Q: The target is single-stranded DNA-binding protein.

Its sequence is: MKSALSVNAALDELATLRGQDIAVEGILRFEFEGTALDHFPKAERRGAKDEGPLEASSVWLCAGSGALQFNEDQLRRWHGKRVTVLGTLLGPDEKLGGCGHFSAYPAELSARSIERI

The starting minibinder is: SWMRKYKENHADFRRQMQVILDEYDAKMAAARAKGPGGKKEQARLKREFERKQNKVKRRAVALYAEILKER

The two are predicted to dock like this:
């Protein structure tokens, strides 16, 4: 049984874990056209910098390719809750300097499953 | 409507980022043409580019948050 990484841990190991399937735990944030996983606990979250991605302790979530679709009603109910996400970790676009909405995230997780903790 | 404002913010974000990217590509090409002597300028340009992008990103994120309050 594979242990889930924290969001900060996944980001610290991005260069090594990039392209691999991993499990990441955090707080689900479900917003209009934006789904992300925020580091837990909140006290360990890092601040934004003038250079590099703005969301220093978050990863962007997208549904993985294929037939699986996440239930939006379920994601809405789980907003603000601790979850574990299994998926492929992807790095930023080098020219845009980030992933996801407004290119603000340091990494993206192409999710296959999300489970409440 | 908030949806129109949302779409306009995203379009403005993409436009502003493209302007910055085009400027960066041009300046980076010139710096690379200097060969090894241009390496310090390349590093400076990368930091400048990231700062310009982050200003655009911060503005877009802040406006997005305000627009969502109207939803």
């Amino acid at each position: 049984m594979k242990s889930a990484l924290s969001v900060n841990a996944a980001l610290d190991e991005l260069a090594t874990l990039r392209g691999q399937d991993i499990a990441v735990e955090g707080i689900l944030r479900f917003e209009f056209e934006g789904t992300a996983l925020d580091h837990f606990p909140k006290a360990e979250r890092r601040g934004a910098k003038d250079e590099g991605p703005l969301e220093a302790s978050s990863v962007w979530l997208c549904a993985g390719s294929g037939a699986l679709q996440f239930n939006e009603d379920q994601l809405r109910r789980w907003h603000g809750k601790r979850v574990t996400v299994l998926g492929t970790l992807l790095g930023p676009d080098e020219k845009l300097g980030g992933c996801g909405h407004f290119s603000a995230y340091p990494a993206e997780l192409s999710a296959r499953s999300i489970e409440r903790i | 409507s908030w949806m129109r404002k949302y779409k306009e913010n995203h379009a403005d974000f993409r436009r502003q980022m493209q302007v910055i990217l085009d400027e960066y590509d041009a300046k980076m090409a010139a710096a690379r043409a200097k060969g090894p002597g241009g390496k310090k300028e390349q590093a400076r340009l990368k930091r400048e580019f990231e700062r310009k992008q982050n200003k655009v990103k911060r503005r877009a994120v802040a406006l997005y948050a305000e627009i969502l309050k109207e939803r």

A: Every structure and binding outcome here is predicted, not measured.

Q: Does alanine in place of the binder's Arg71 make it stick better?

A: No, predicted binding stays roughly where it was. Arg71, in the binder's tail, only grazes target Phe32, so there seems little to lose when alanine makes no lasting contact. The starting design remains the current lead.

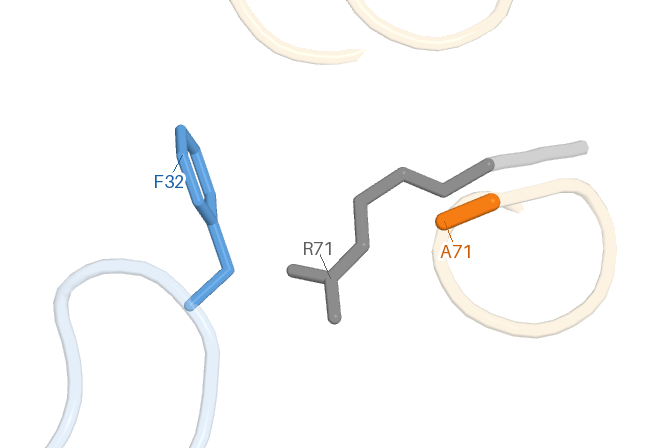
Alanine in place of Arg71 near target Phe32, with the old side chain gray, the new one orange and target residues blue. These views use one predicted model apiece and draw its polar contacts as dashes; the description keeps to bonds found in a majority of the models.

Q: Would a variant with proline in place of Asp25 improve on the current lead?

A: No, it is a lateral change in the predictions. Asp25, in helix 1, forms a salt bridge with target Lys95, while proline makes no steady contact. The bridge appears dispensable, and even proline, which often disrupts helices, is tolerated. The lead keeps Asp25.

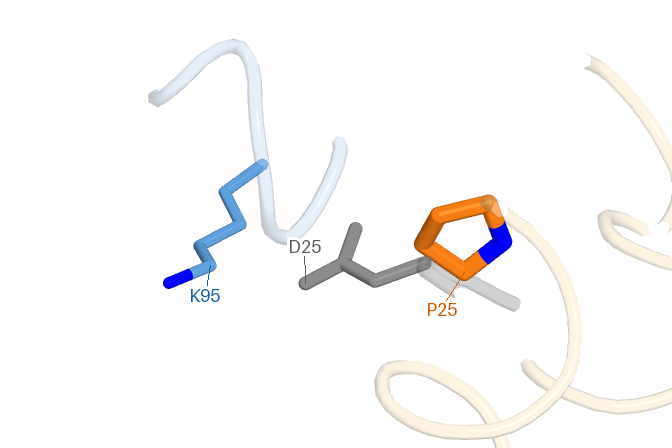
Proline in place of Asp25, with target Lys95.

Q: With alanine in place of Tyr6, is predicted binding increased, decreased or unchanged?

A: Essentially unchanged. Tyr6, in helix 1, rests against target Phe32 and Glu33 and hydrogen-bonds to target Glu33 and His101. Alanine gives all of this up, suggesting that a well-connected residue need not be essential. The lead keeps Tyr6.

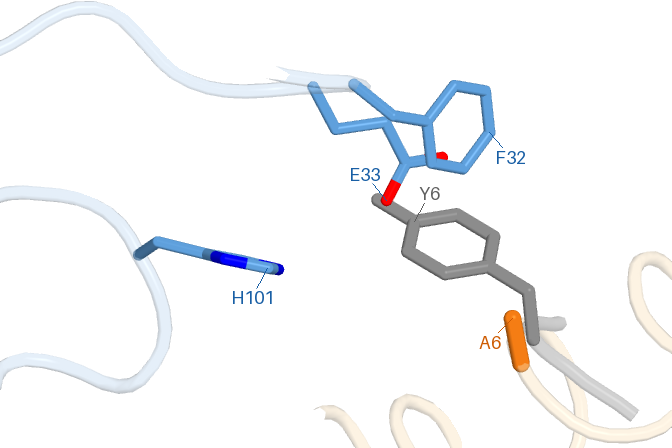
Alanine in place of Tyr6, with target Phe32, Glu33 and His101.

Q: Do histidine in place of Asn9 and leucine in place of Ala60 strengthen binding?

A: No, predicted binding is far worse. Asn9 in helix 1 brushes target Phe102, and Ala60 in helix 2 sits against it. The variant cannot be placed reliably on the target, so its contacts are unknown. Leucine may crowd the ring, but neither mutation is tested alone. Both are dropped.

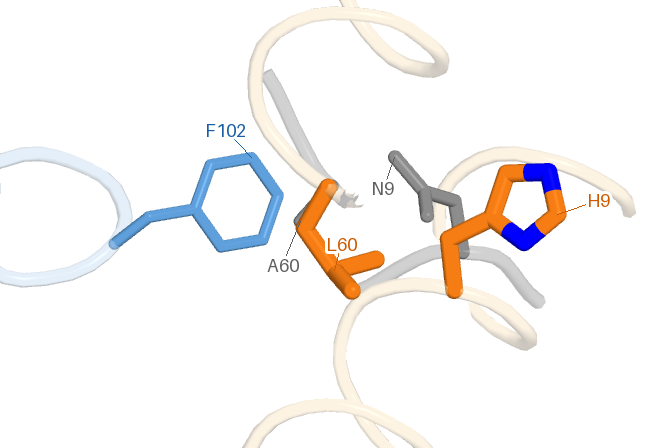
Leucine in place of Ala60 and histidine in place of Asn9, with target Phe102.

Q: Would glutamate in place of Ala29, with asparagine in place of Gln53, make a better lead?

A: No, that is a predicted setback. Position 29 in helix 1 has no stable target contact either way. Gln53 in helix 2 hydrogen-bonds to the backbone of target Lys95, whereas the shorter asparagine only skims target Leu96. Lost reach is a plausible cause, though the glutamate could contribute. Neither is kept.

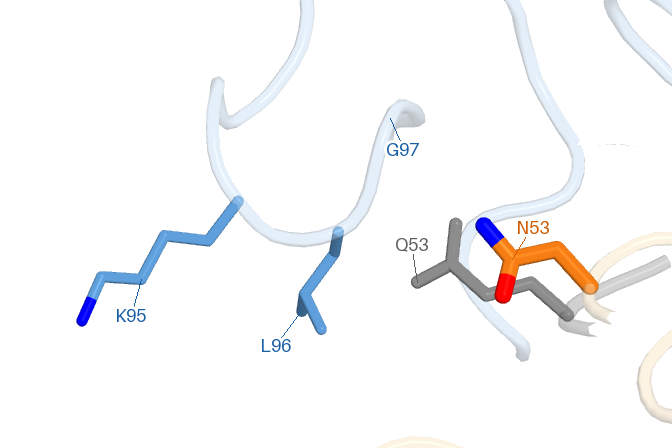
Asparagine in place of Gln53, with target Lys95, Leu96 and Gly97.

Q: How would you classify the effect of leucine in place of Phe13?

A: Predicted binding is about unchanged. Either side chain reaches from helix 1 to lie against target Phe102, so an aromatic ring seems unnecessary here. Binder Met17 gains contact with target Leu96 without evident benefit. Phe13 stays.

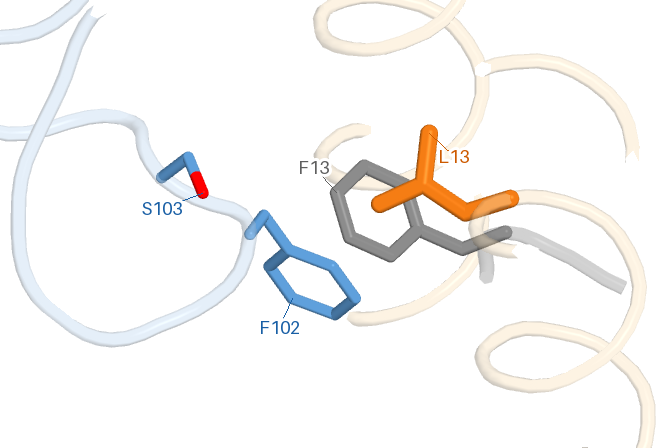
Leucine in place of Phe13, with target Phe102 and Ser103.

Q: Does the binder hold better with isoleucine in place of Leu21 and glutamate in place of Phe49?

A: Yes, predicted binding improves. Position 21 in helix 1 still leans on target Lys95, and position 49 in helix 2 still only grazes it. Elsewhere, binder Met17 meets target Leu96 and binder Lys57 gains a hydrogen bond to the backbone of target Gly97, while binder Tyr6 loses its bond to target Glu33. Glutamate may suit the lysine's surroundings better than phenylalanine, but the credit cannot be divided. This variant becomes the current lead.

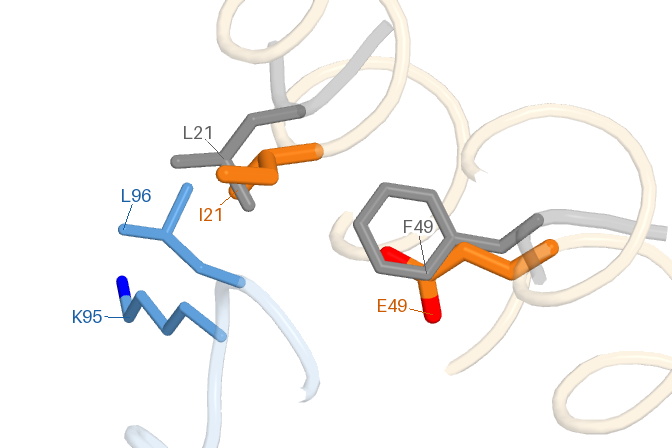
Isoleucine in place of Leu21 and glutamate in place of Phe49, with target Lys95 and Leu96.

Q: Would switching to leucine in place of Val61 be an improvement?

A: No, the prediction is a sideways move. Both residues pack against target Phe102 from helix 2, and leucine's extra bulk brings no apparent advantage. The lead keeps valine.

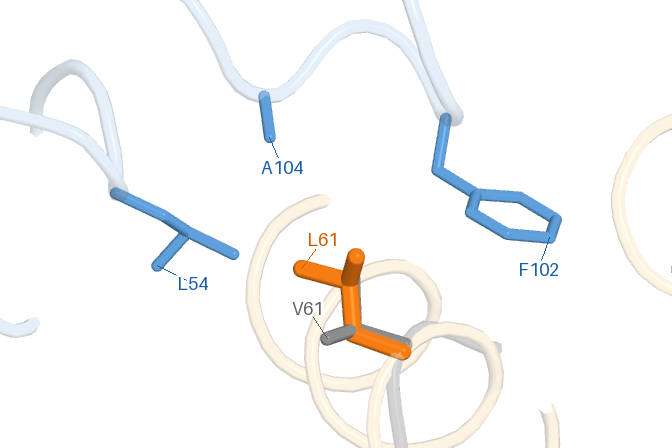
Leucine in place of Val61, with target Leu54, Phe102 and Ala104.

Q: Does lysine in place of Arg58 raise binding, lower it or leave it unchanged?

A: Computed binding is about unchanged. Arg58, in helix 2, hydrogen-bonds to the backbone of target Lys49; lysine instead forms a salt bridge with target Asp50. Both touch target Leu54. Binder Asn54 picks up a bond to the target Lys49 backbone, so the exchanges may balance. Arg58 stays.

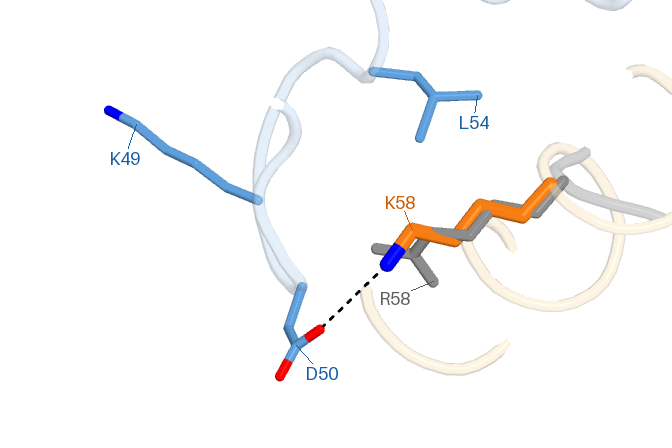
Lysine in place of Arg58, with target Lys49, Asp50 and Leu54.

Q: Does phenylalanine in place of Arg47 tighten binding?

A: No, modelled binding stays about level. The ring lies against target Glu51 from helix 2, as arginine does. Binder Glu50 is no longer close to that like charge, but binder Arg51 loses its packing against target Asp50 and Glu51, perhaps offsetting the relief. The mutation is not kept.

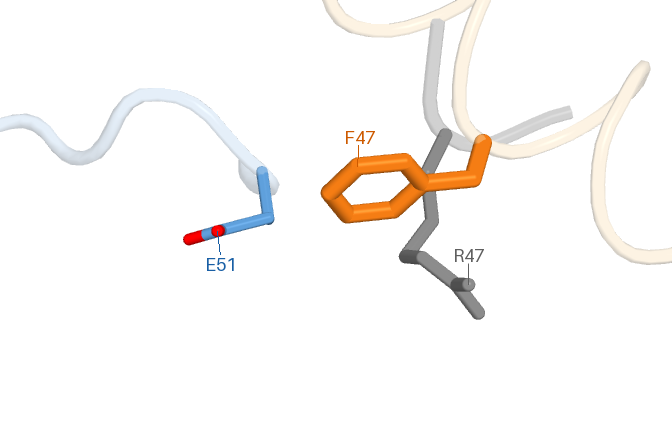
Phenylalanine in place of Arg47, with target Glu51.

Q: Would asparagine in place of Arg51, plus serine in place of Val61, improve the current lead?

A: No, the predictions show a setback. Both sit in helix 2. Asparagine loses arginine's salt bridge to target Glu51 and its packing against target Asp50 and Glu51. Small, polar serine only brushes target Leu54 and Phe102, where valine rests on the ring. Either loss could be responsible, and a new contact between binder His10 and target His101 does not make up for it. Both mutations are dropped.

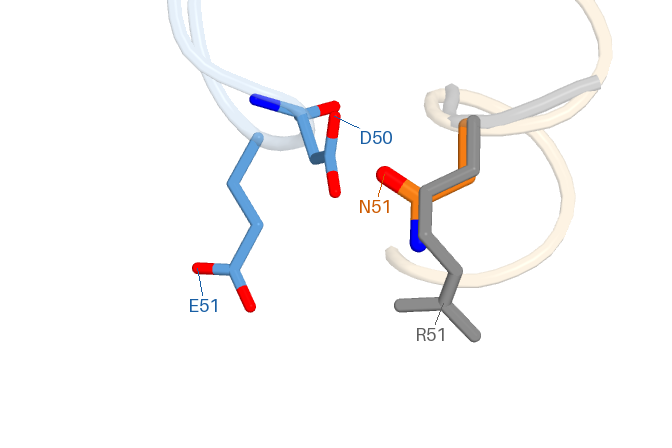
Asparagine in place of Arg51, with target Asp50 and Glu51.

Q: How does valine in place of Ile21 rate?

A: Predicted binding is essentially unchanged. Valine is one carbon smaller but still meets target Lys95, suggesting that this contact does not demand an exact size. Ile21 stays.

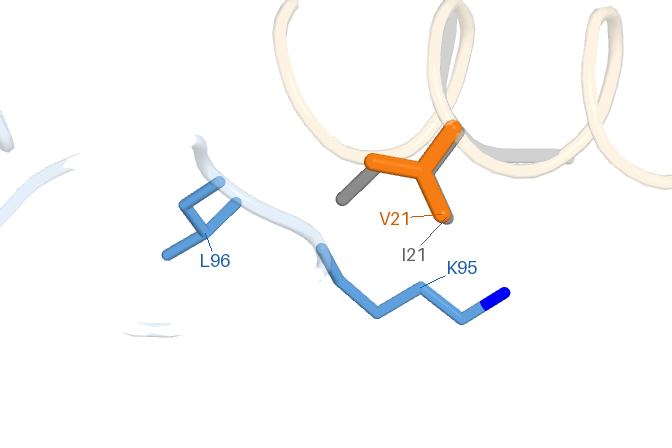
Valine in place of Ile21, with target Lys95 and Leu96.

Q: Does isoleucine in place of Val61 make the binder stick better?

A: Yes, it improves predicted binding. Isoleucine keeps the contact with target Phe102. It adds a carbon while retaining valine's branch next to the backbone, and since leucine brings no gain, shape probably matters more than bulk alone. Binder Arg71 also settles against target Phe32, while binder Lys57 loses its bond to target Gly97. This is now the current lead.

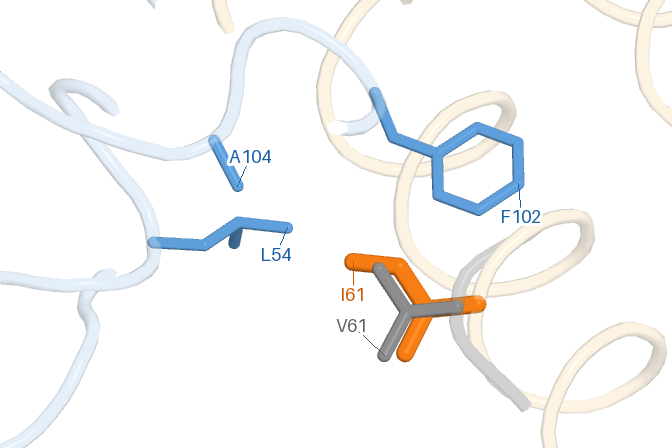
Isoleucine in place of Val61, with target Leu54, Phe102 and Ala104.

Q: Would lysine in place of Tyr6 and glutamate in place of Ile21 give a better lead?

A: No, the computed change is lateral. Lysine trades contact with target Phe32 for a salt bridge to target Glu33, and glutamate adds a salt bridge while still lying along target Lys95. Binder Tyr64 shifts its hydrogen bond from the target's Phe32 backbone to its Glu33. The new charge pairs may barely repay the cost of shedding water. Neither mutation is kept.

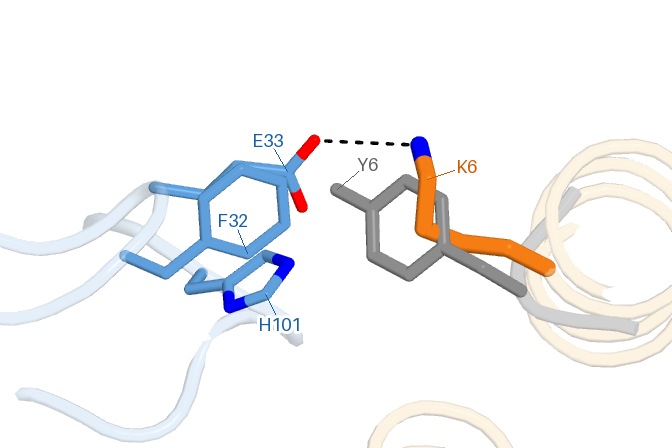
Lysine in place of Tyr6, with target Phe32, Glu33 and His101.

Q: Is binding increased, decreased or unchanged with arginine in place of Lys46 and phenylalanine in place of Ile61?

A: Greatly decreased, by prediction. Lys46, in helix 2, hydrogen-bonds to the backbone of target Glu94, while arginine finds no steady partner. Phenylalanine still meets target Phe102 and also reaches target Glu55. The ring may be too large for this spot, but the lost bond could matter too. The lead keeps Lys46 and Ile61.

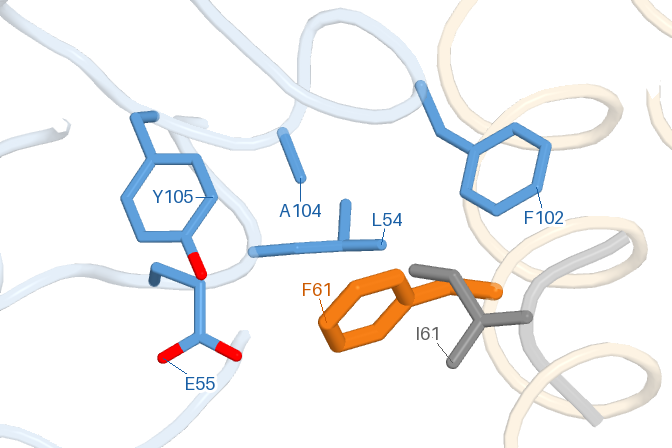
Phenylalanine in place of Ile61, with target Leu54, Glu55, Phe102, Ala104 and Tyr105.

Q: Does phenylalanine in place of Tyr6 help binding?

A: No, expected binding stays much the same. Both rings rest on target Phe32, and the hydroxyl appears unnecessary, consistent with this position's tolerance of alanine. Tyr6 stays.

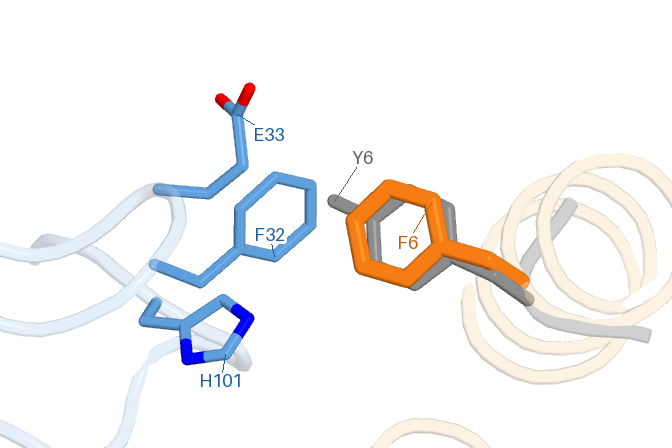
Phenylalanine in place of Tyr6, with target Phe32, Glu33 and His101.

Q: Would tyrosine in place of His10 improve on the current lead?

A: No, it is predicted to be an even trade. Either ring contacts target Phe102 from helix 1. Binder Arg71 loses its contact with target Phe32 at no evident cost. His10 stays.

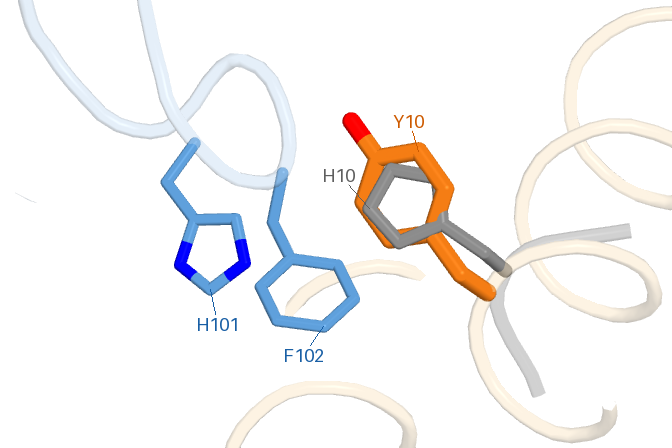
Tyrosine in place of His10, with target His101 and Phe102.

Q: How would you classify phenylalanine in place of Lys57?

A: Predicted binding is sharply decreased. From helix 2, Lys57 lies against target Leu54 and Ser103 and hydrogen-bonds to the backbones of target Leu96 and Ser103. The variant has no trustworthy bound arrangement. A bulky ring that cannot donate those bonds probably fails to replace a slender chain with a charged tip. Lys57 stays.

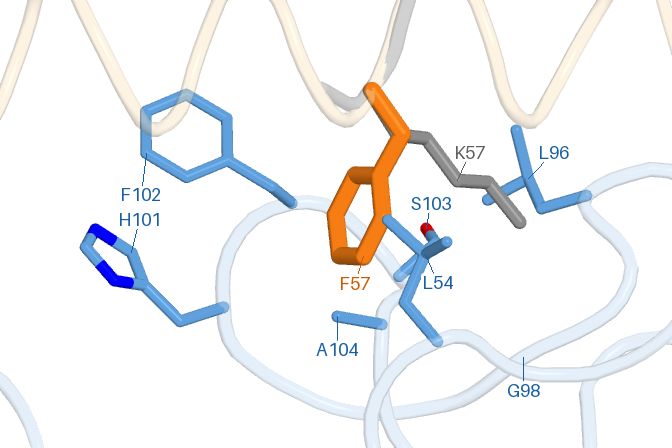
Phenylalanine in place of Lys57, laid onto the earlier design's pose, with target Leu54, Leu96, Gly98 and His101 through Ala104.

Q: Does glutamate in place of Tyr64 make the binder hold more tightly?

A: Yes, predicted binding improves. Tyr64, in helix 2, hydrogen-bonds to the backbone of target Phe32 and packs against target His101 and Phe102. Glutamate keeps that packing and bonds to target His101 instead. A carboxylate may be a better partner for the histidine's ring NH. The variant becomes the current lead.

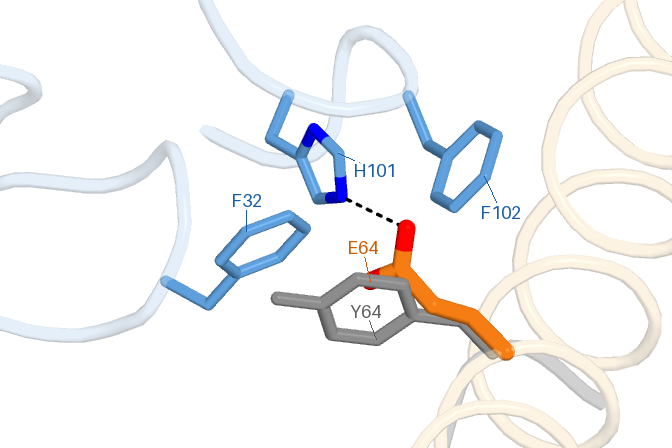
Glutamate in place of Tyr64, with target Phe32, His101 and Phe102.

Q: Which design is best overall?

A: That last variant, which is predicted to bind far better than the start. It carries isoleucine in place of Leu21, glutamate in place of Phe49, isoleucine in place of Val61 and glutamate in place of Tyr64.

Its sequence is: SWMRKYKENHADFRRQMQVIIDEYDAKMAAARAKGPGGKKEQARLKREEERKQNKVKRRAIALEAEILKER

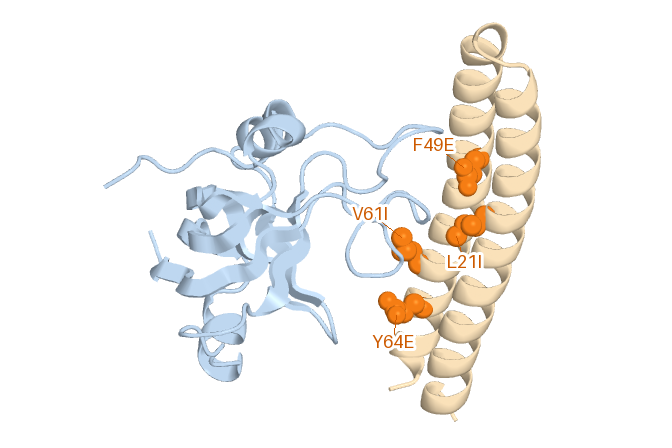
The whole final complex, with the target pale blue, the binder pale orange and side chains that differ from the start as orange spheres.

Q: What does this target want from a binder?

A: The predictions favor a binder that surrounds target Phe102 and hydrogen-bonds to the backbone of nearby target loops, chiefly from helix 2. On that helix they favor lysine at 57, isoleucine at 61 against target Phe102, and glutamate at 64 beside target His101. Binder Ile21 and Glu49, near target Lys95, are favored as a pair. Binder positions 6, 10, 13, 21, 25, 47, 58 and 71 tolerate the replacements tried, and extra salt bridges bring no clear gain.

The predictions argue most directly against phenylalanine at binder position 57. Less certainly, because the mutations come in pairs, they favor keeping position 60 small, avoiding a small polar or large aromatic residue at 61, and preserving the long polar side chains of binder Lys46, Arg51 and Gln53.